Side-chain replacements in a minibinder against a Bifidobacterium AraC/XylS-type protein

The binder covered a mostly helical surface of the target, a Bifidobacterium protein containing an AraC/XylS-type helix-turn-helix domain. Hydrophobic side chains lay in the middle of this surface, with acidic and basic ones around them. Every structure here was computed, and every verdict on binding came from those models, with nothing measured.

Target sequence: MTHMTTAYGNEAALGKEAGDDIAIGADIDFGKRERDDHAASYMSPGDELVRHALAYIDRNICTPIDVASVARAVNVNRSYLSRTFHACVGMTAKAYIDARRIERATTMLTESNMSIARVARRCGYASADVFTRRFRAAHNTTPAQWRRGQRP

Starting minibinder, 91 residues: MSEREREAVEKARELIERIEEEAKRRGPGSPPPIEELREEIIEAFEGSSDEELDAVEKEVARLGKRIPKYERLVFKFALREVRERLRRRRR

The starting binder met the target in two places. Its Pro31, Pro33 and Ile34, in a loop and the beginning of helix 2, lay along the target's Met91, Tyr96, Ala99, Arg100, Glu103, Leu54 and Asp58. Its helix 4 presented Lys69, Tyr70, Leu73, Lys76, Phe77 and Arg80 to a strip running from the target's Val89 to Met43. Each mutant was made from the baseline, meaning the best design up to that point, and compared with it.

With L73K present, the binder's hold was predicted to loosen greatly. Leu73, on helix 4, had rested against the target's Asp47 and Cys88, and the mutant could not be placed reliably on the target. Although lysine might in principle pair with Asp47, the cost of burying a charge beside Cys88 probably outweighed any such gain.

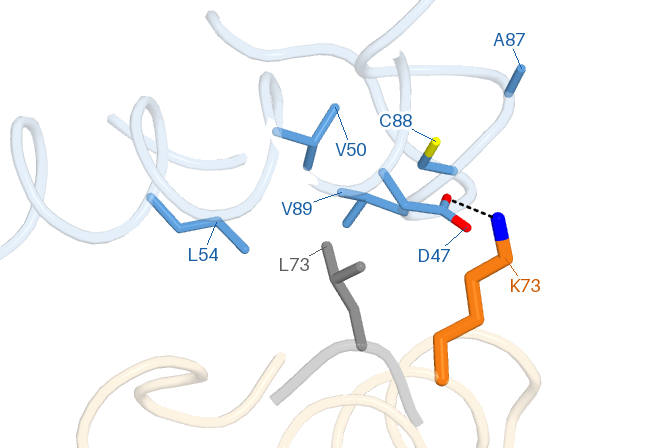
L73K near the target's Asp47, Cys88 and Val89, with the old side chain in gray, the new one in orange and target residues in blue. Dashes in these pictures mark polar contacts in a single prediction; the text goes by what most predictions agree on, which may be fewer bonds.

S30R+P32A versus the baseline gave the baseline a large predicted advantage. The binder's loop residues Ser30 and Pro32 had only grazed the target, the first at Ala99 and the second at Tyr96 and Arg100, yet no dependable complex emerged without them. They may have shaped the loop for their neighbors, though the two effects could not be separated.

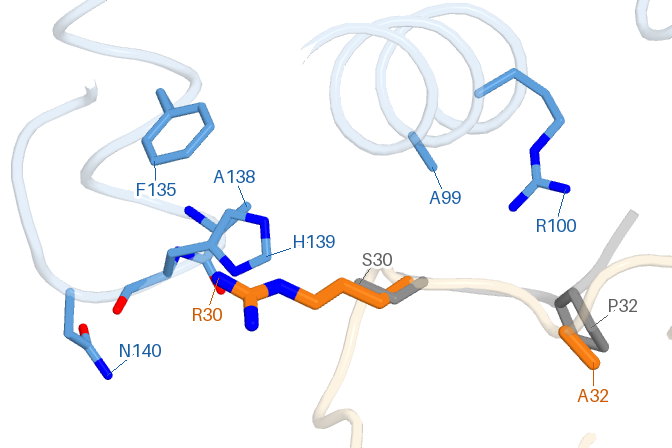
S30R+P32A overlaid on the baseline's pose, near the target's Ala99 and Arg100.

Against the baseline, P33R likely lost on binding by a wide margin. Pro33 had nestled against the target's Arg100 and Glu103, and with arginine the binder's position became uncertain. Proline restricts the backbone and offers a compact nonpolar ring, and a long, flexible side chain supplies neither.

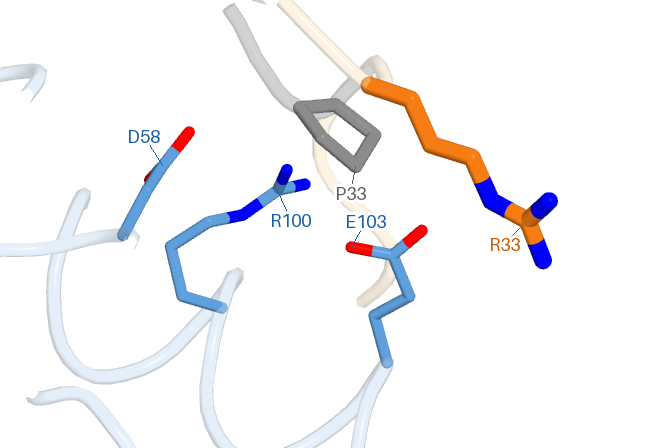
P33R overlaid on the baseline's pose, near the target's Asp58, Arg100 and Glu103.

Checked in silico, P33E looked like a major downgrade. Pro33's contacts with the target's Arg100 and Glu103 again gave way to an unresolved binding mode. Since both charges fared poorly, the loss of proline was a likelier cause than the sign of the charge.

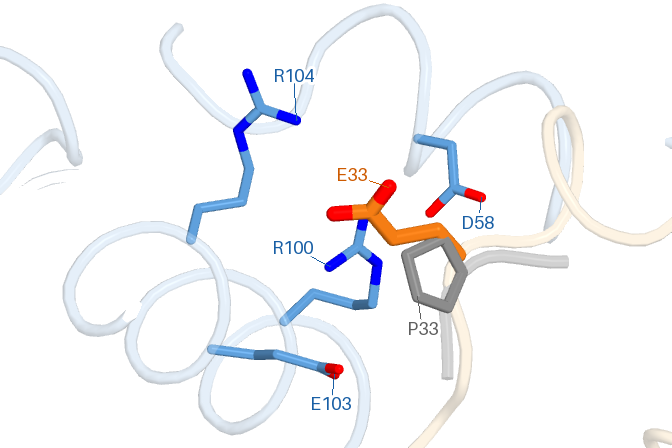
P33E near the target's Arg100, Glu103 and Arg104.

With S30G+D54M in place, the modelled hold weakened sharply. The binder's Ser30 had brushed the target's Ala99, while its Asp54, on helix 3, had no consistent partner. The mutant had no trustworthy placement, and those sparse contacts did not explain why.

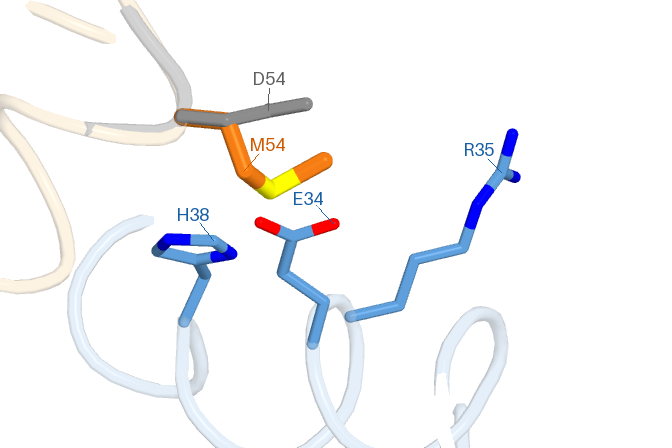
D54M overlaid on the baseline's pose, near the target's Glu34, Arg35 and His38.

S30G alone versus the baseline left the baseline far ahead in predicted binding. Glycine gave up the light touch on the target's Ala99, and the binder shifted. Its Pro31, Pro33 and Ile34 lost contact with the target's Tyr96, Arg100 and Leu54, respectively. Its Phe77 reached Leu54, but like charges drew together, binder Glu35 near target Asp58 and binder Arg80 near target Arg51. Glycine may have loosened the loop, and this replacement could have accounted for the preceding result by itself.

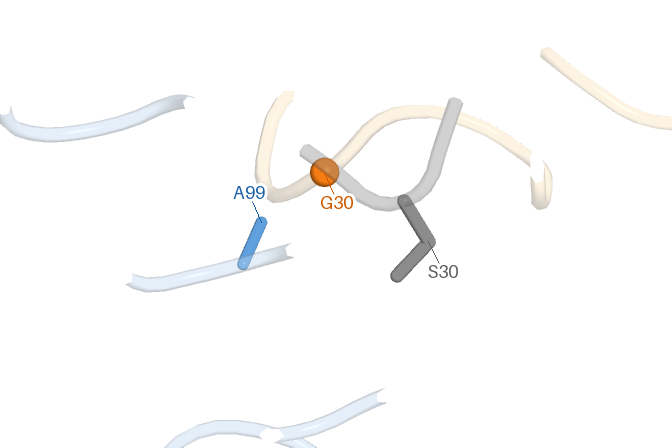
S30G beside the target's Ala99.

Set against the baseline, K76R likely lost heavily on binding. Lys76, on helix 4, had lain against the target's Ser41 and Met43 and formed a salt bridge with Asp47. Arginine kept the bridge and hydrogen-bonded to the target's Tyr42 backbone, but gave up that packing. In the altered pose, binder Leu73 traded Cys88 for Val50, and binder Arg80 approached the target's Arg51. Keeping the charge was apparently not enough.

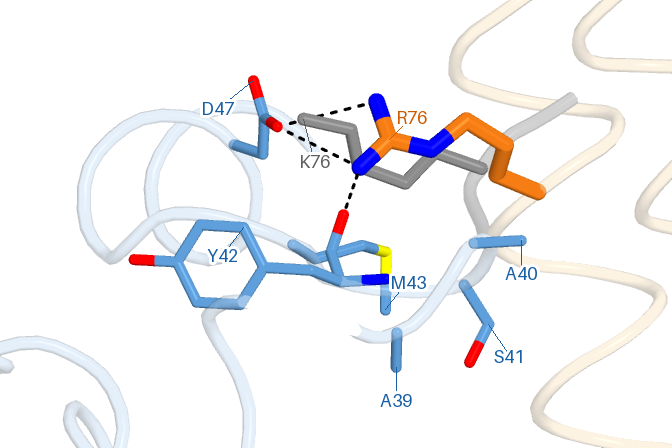
K76R among the target's Ser41, Tyr42, Met43 and Asp47.

In silico, A61K+R80H looked like an upgrade, and it became the baseline. On helix 3, Ala61 had skimmed the target's Ala40, and lysine skimmed Ser41 as well. On helix 4, His80 retained Arg80's contact with the target's Met43 but dropped its salt bridge to Glu48. The binder resettled, with Leu73 leaving Asp47 and reaching Val89. A smaller, largely neutral ring may have suited a position near the target's Arg51, but neither replacement was tested alone.

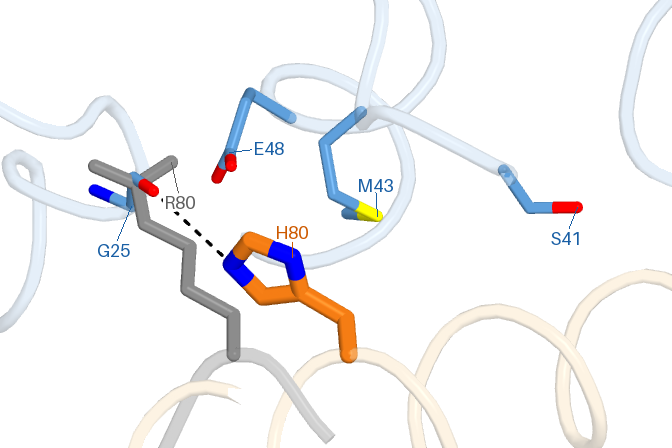
R80H near the target's Ser41, Met43 and Glu48.

Once L73I+R91K was introduced, the hold was expected to loosen severely. Binder Leu73 had been seated against the target's Cys88 and Val89, while the terminal Arg91 had merely been close to the target's similarly charged Lys32. No credible docking remained. Isoleucine branches closer to the backbone and may have fitted the site poorly, although the accompanying replacement left that unproven.

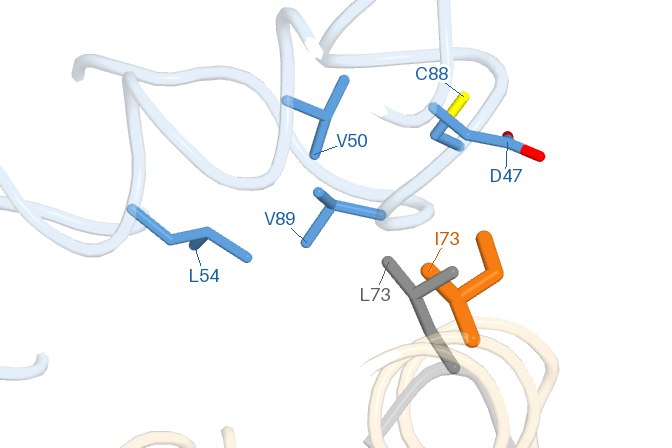
L73I near the target's Val50, Cys88 and Val89.

P33Y+R83L versus the baseline ended in a clear predicted advantage for the baseline. Tyr33 kept proline's partners, the target's Arg100 and Glu103. On helix 4, Arg83 had lacked a regular partner, whereas leucine met the target's His38, Ala39 and Tyr42, and binder Leu53 and Leu79 also engaged Tyr42. However, binder Ile34 lost its packing against Asp58, and Lys69 and Leu73 lost theirs against Val89. New contacts at the edge seemed not to repay losses nearer the center.

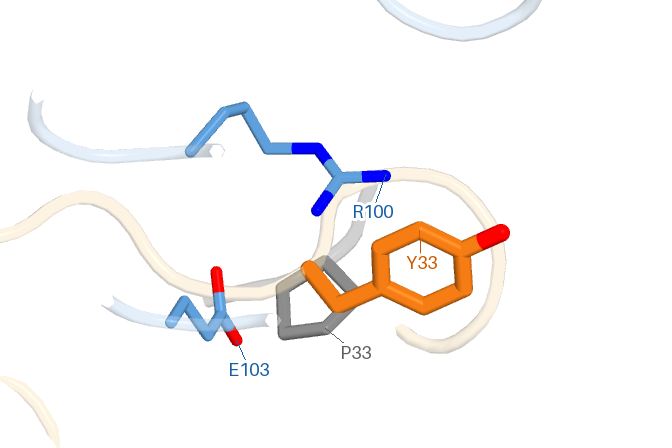
P33Y beside the target's Arg100 and Glu103.

Compared with the baseline, Y70F+R83Q was likely a much weaker binder. Tyr70, on helix 4, had contacted the target's Leu54, Val89 and Tyr96, with a backbone hydrogen bond to Val89. Phenylalanine lost both that bond and Leu54, while position 83 remained unengaged. The pose moved, separating binder Pro31 from Tyr96 and Ile34 from Leu54 and Asp58. The tyrosine hydroxyl may have helped align the two parts of the interface, though Y70F was not isolated.

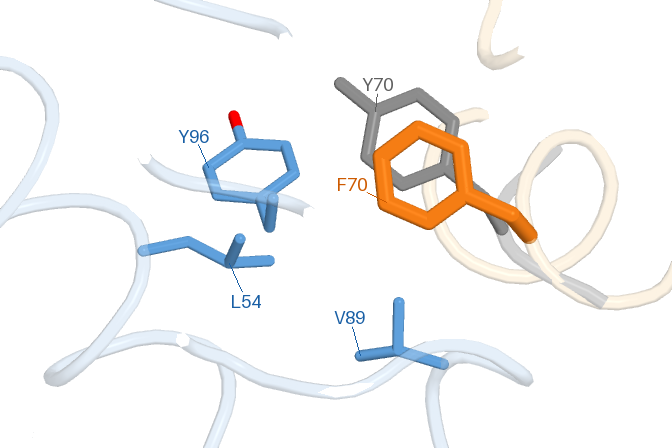
Y70F among the target's Leu54, Val89 and Tyr96.

Checked computationally, F77I looked like an improvement and was carried forward. Phe77, on helix 4, had spread across the target's Met43, Asp47, Arg51 and Leu54, whereas isoleucine touched only Met43 and Arg51. As the binder moved, its Leu73 exchanged Val89 for Asp47 and Val50, and its Arg26, on helix 1, formed a salt bridge with the target's Glu103. The smaller hydrophobic side chain plausibly let the whole binder seat better.

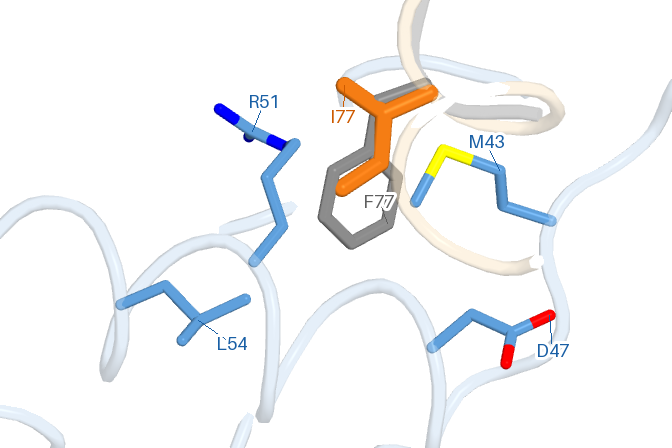
F77I near the target's Met43, Asp47, Arg51 and Leu54.

With P33R added to this baseline, the predicted hold loosened plainly. Arginine formed a salt bridge with the target's Glu103 but abandoned proline's contact with Arg100, and binder Arg26 lost its own bridge to Glu103. The shifted binder also lost the backbone hydrogen bond from Ile34 to the target's Asp58, while its Glu35 came near that same acid. In effect, the new bridge appeared only to replace an existing one, at the expense of the loop's fit.

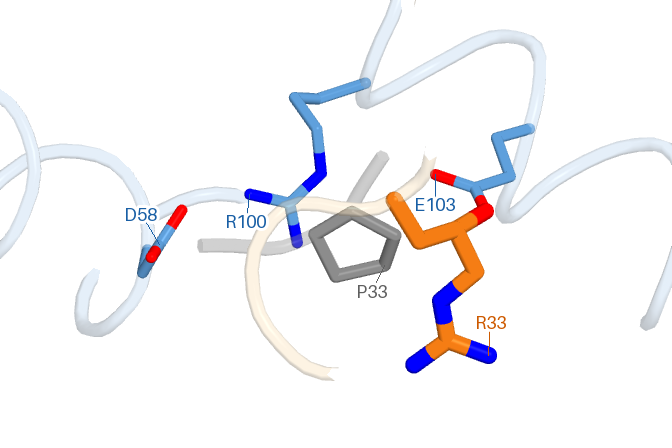
P33R beside the target's Asp58, Arg100 and Glu103.

G29M versus the baseline was roughly a tie in predicted binding, and the baseline stayed. The loop's Gly29 had been in faint contact with the target's Met91 and Ala99, and methionine settled against Met91. Binder Glu57 moved from the target's Ser41 to Tyr42, which Lys76 also reached, but Ile34 lost its hydrogen bond to Asp58. The gains and losses may have cancelled.

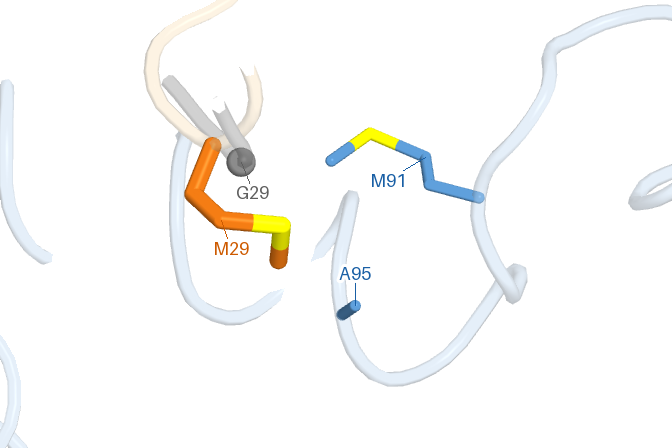
G29M near the target's Met91 and Ala95.

Against the baseline, E57Q likely tied on binding, and it was not kept. Glu57, on helix 3, had touched and hydrogen-bonded to the target's Ser41. Glutamine instead leaned on Tyr42 in a shifted pose, suggesting that neither the charge nor that bond mattered much.

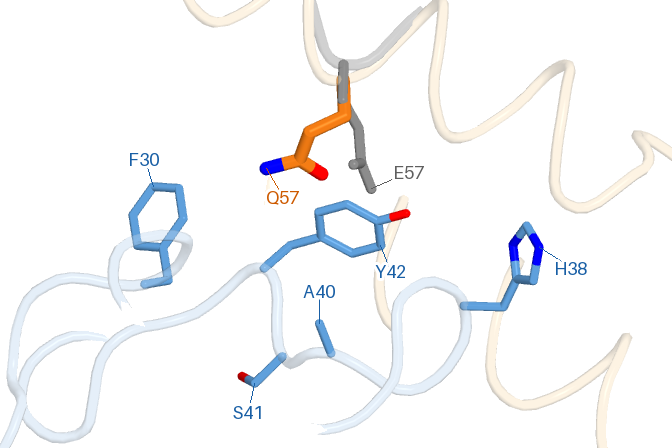
E57Q near the target's Ala40, Ser41 and Tyr42.

In the models, P32K+K76S looked like a steep downgrade. Binder Pro32 had only skirted the target's Arg100 and Glu103, while Lys76 had contacted Met43 and paired with Asp47. The mutant found no well-defined position. Serine has neither the reach nor the charge for that salt bridge, and lysine would relax the loop, so either replacement could have been responsible.

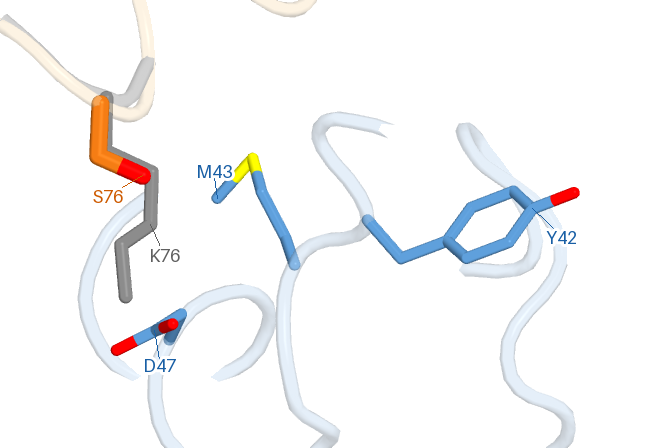
K76S overlaid on the baseline's pose, near the target's Tyr42, Met43 and Asp47.

With I34F present, the hold was predicted to tighten, and this mutant became the baseline. Ile34, on helix 2, had lain against the target's Leu54 and Asp58, with a backbone hydrogen bond to Asp58. Phenylalanine covered Leu54 and Ala55, kept that bond and added one from its backbone to Tyr96. In the adjusted pose, binder Glu35 also made a backbone hydrogen bond to Asp58, while Glu57 lost its bond to Ser41. The ring probably filled the nonpolar patch better and brought the adjacent backbone into register.

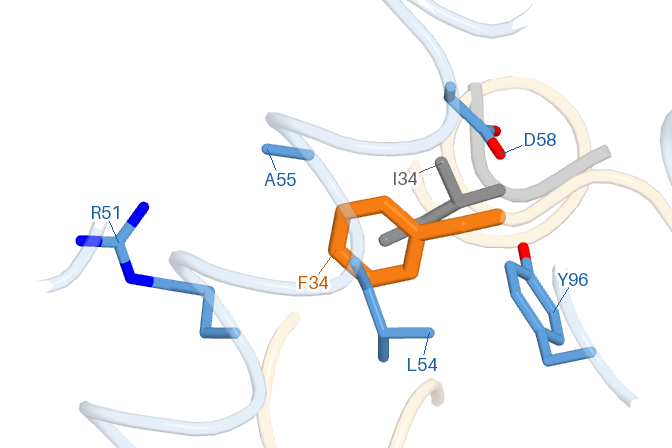
I34F among the target's Leu54, Ala55, Asp58 and Tyr96.

The best design overall was I34F+A61K+F77I+R80H. Its modelled interface was well defined, and it was predicted to bind far better than the starting design.

Final sequence: MSEREREAVEKARELIERIEEEAKRRGPGSPPPFEELREEIIEAFEGSSDEELDAVEKEVKRLGKRIPKYERLVFKIALHEVRERLRRRRR

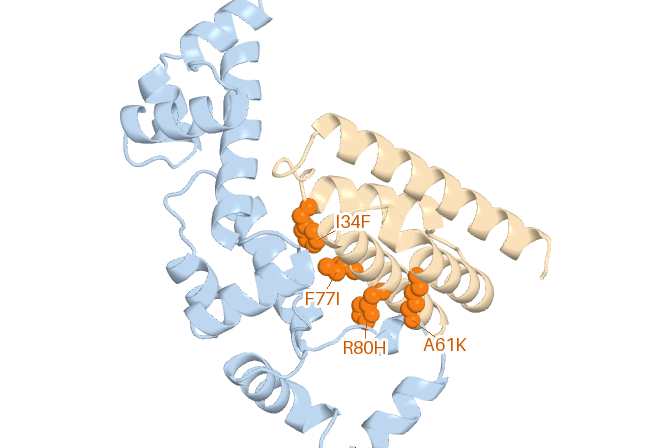
The final complex, with the target in pale blue, the binder in pale orange and the side chains that differ from the start as orange spheres.

The predictions favored a hydrophobic center with side chains sized to their sites. The best arrangement had the binder's Phe34 over the target's Leu54 and Ala55, Tyr70 among Leu54, Val89 and Tyr96, Leu73 against Cys88, and the smaller Ile77 against Met43 and Arg51. Around these, it had Lys76 paired with the target's Asp47, Arg26 paired with Glu103, and backbone hydrogen bonds from the start of helix 2 to Asp58 and from Lys69 and Tyr70 toward Ala87 and Val89. His80 beside Met43 was favored only as tested, together with Lys61.

The models also favored preserving the binder's loop from Ser30 to Pro33, which laid proline rings against the target's Met91, Tyr96, Arg100 and Glu103, while positions 29 and 57 tolerated the replacements tried. The changes to avoid, on these predictions, were glycine at 30, a charge at 33 or 73, and arginine at 76, with paired mutants also casting doubt on replacing Pro32 or Tyr70. Added contacts at the rim brought no predicted benefit when they came at the cost of the central ones.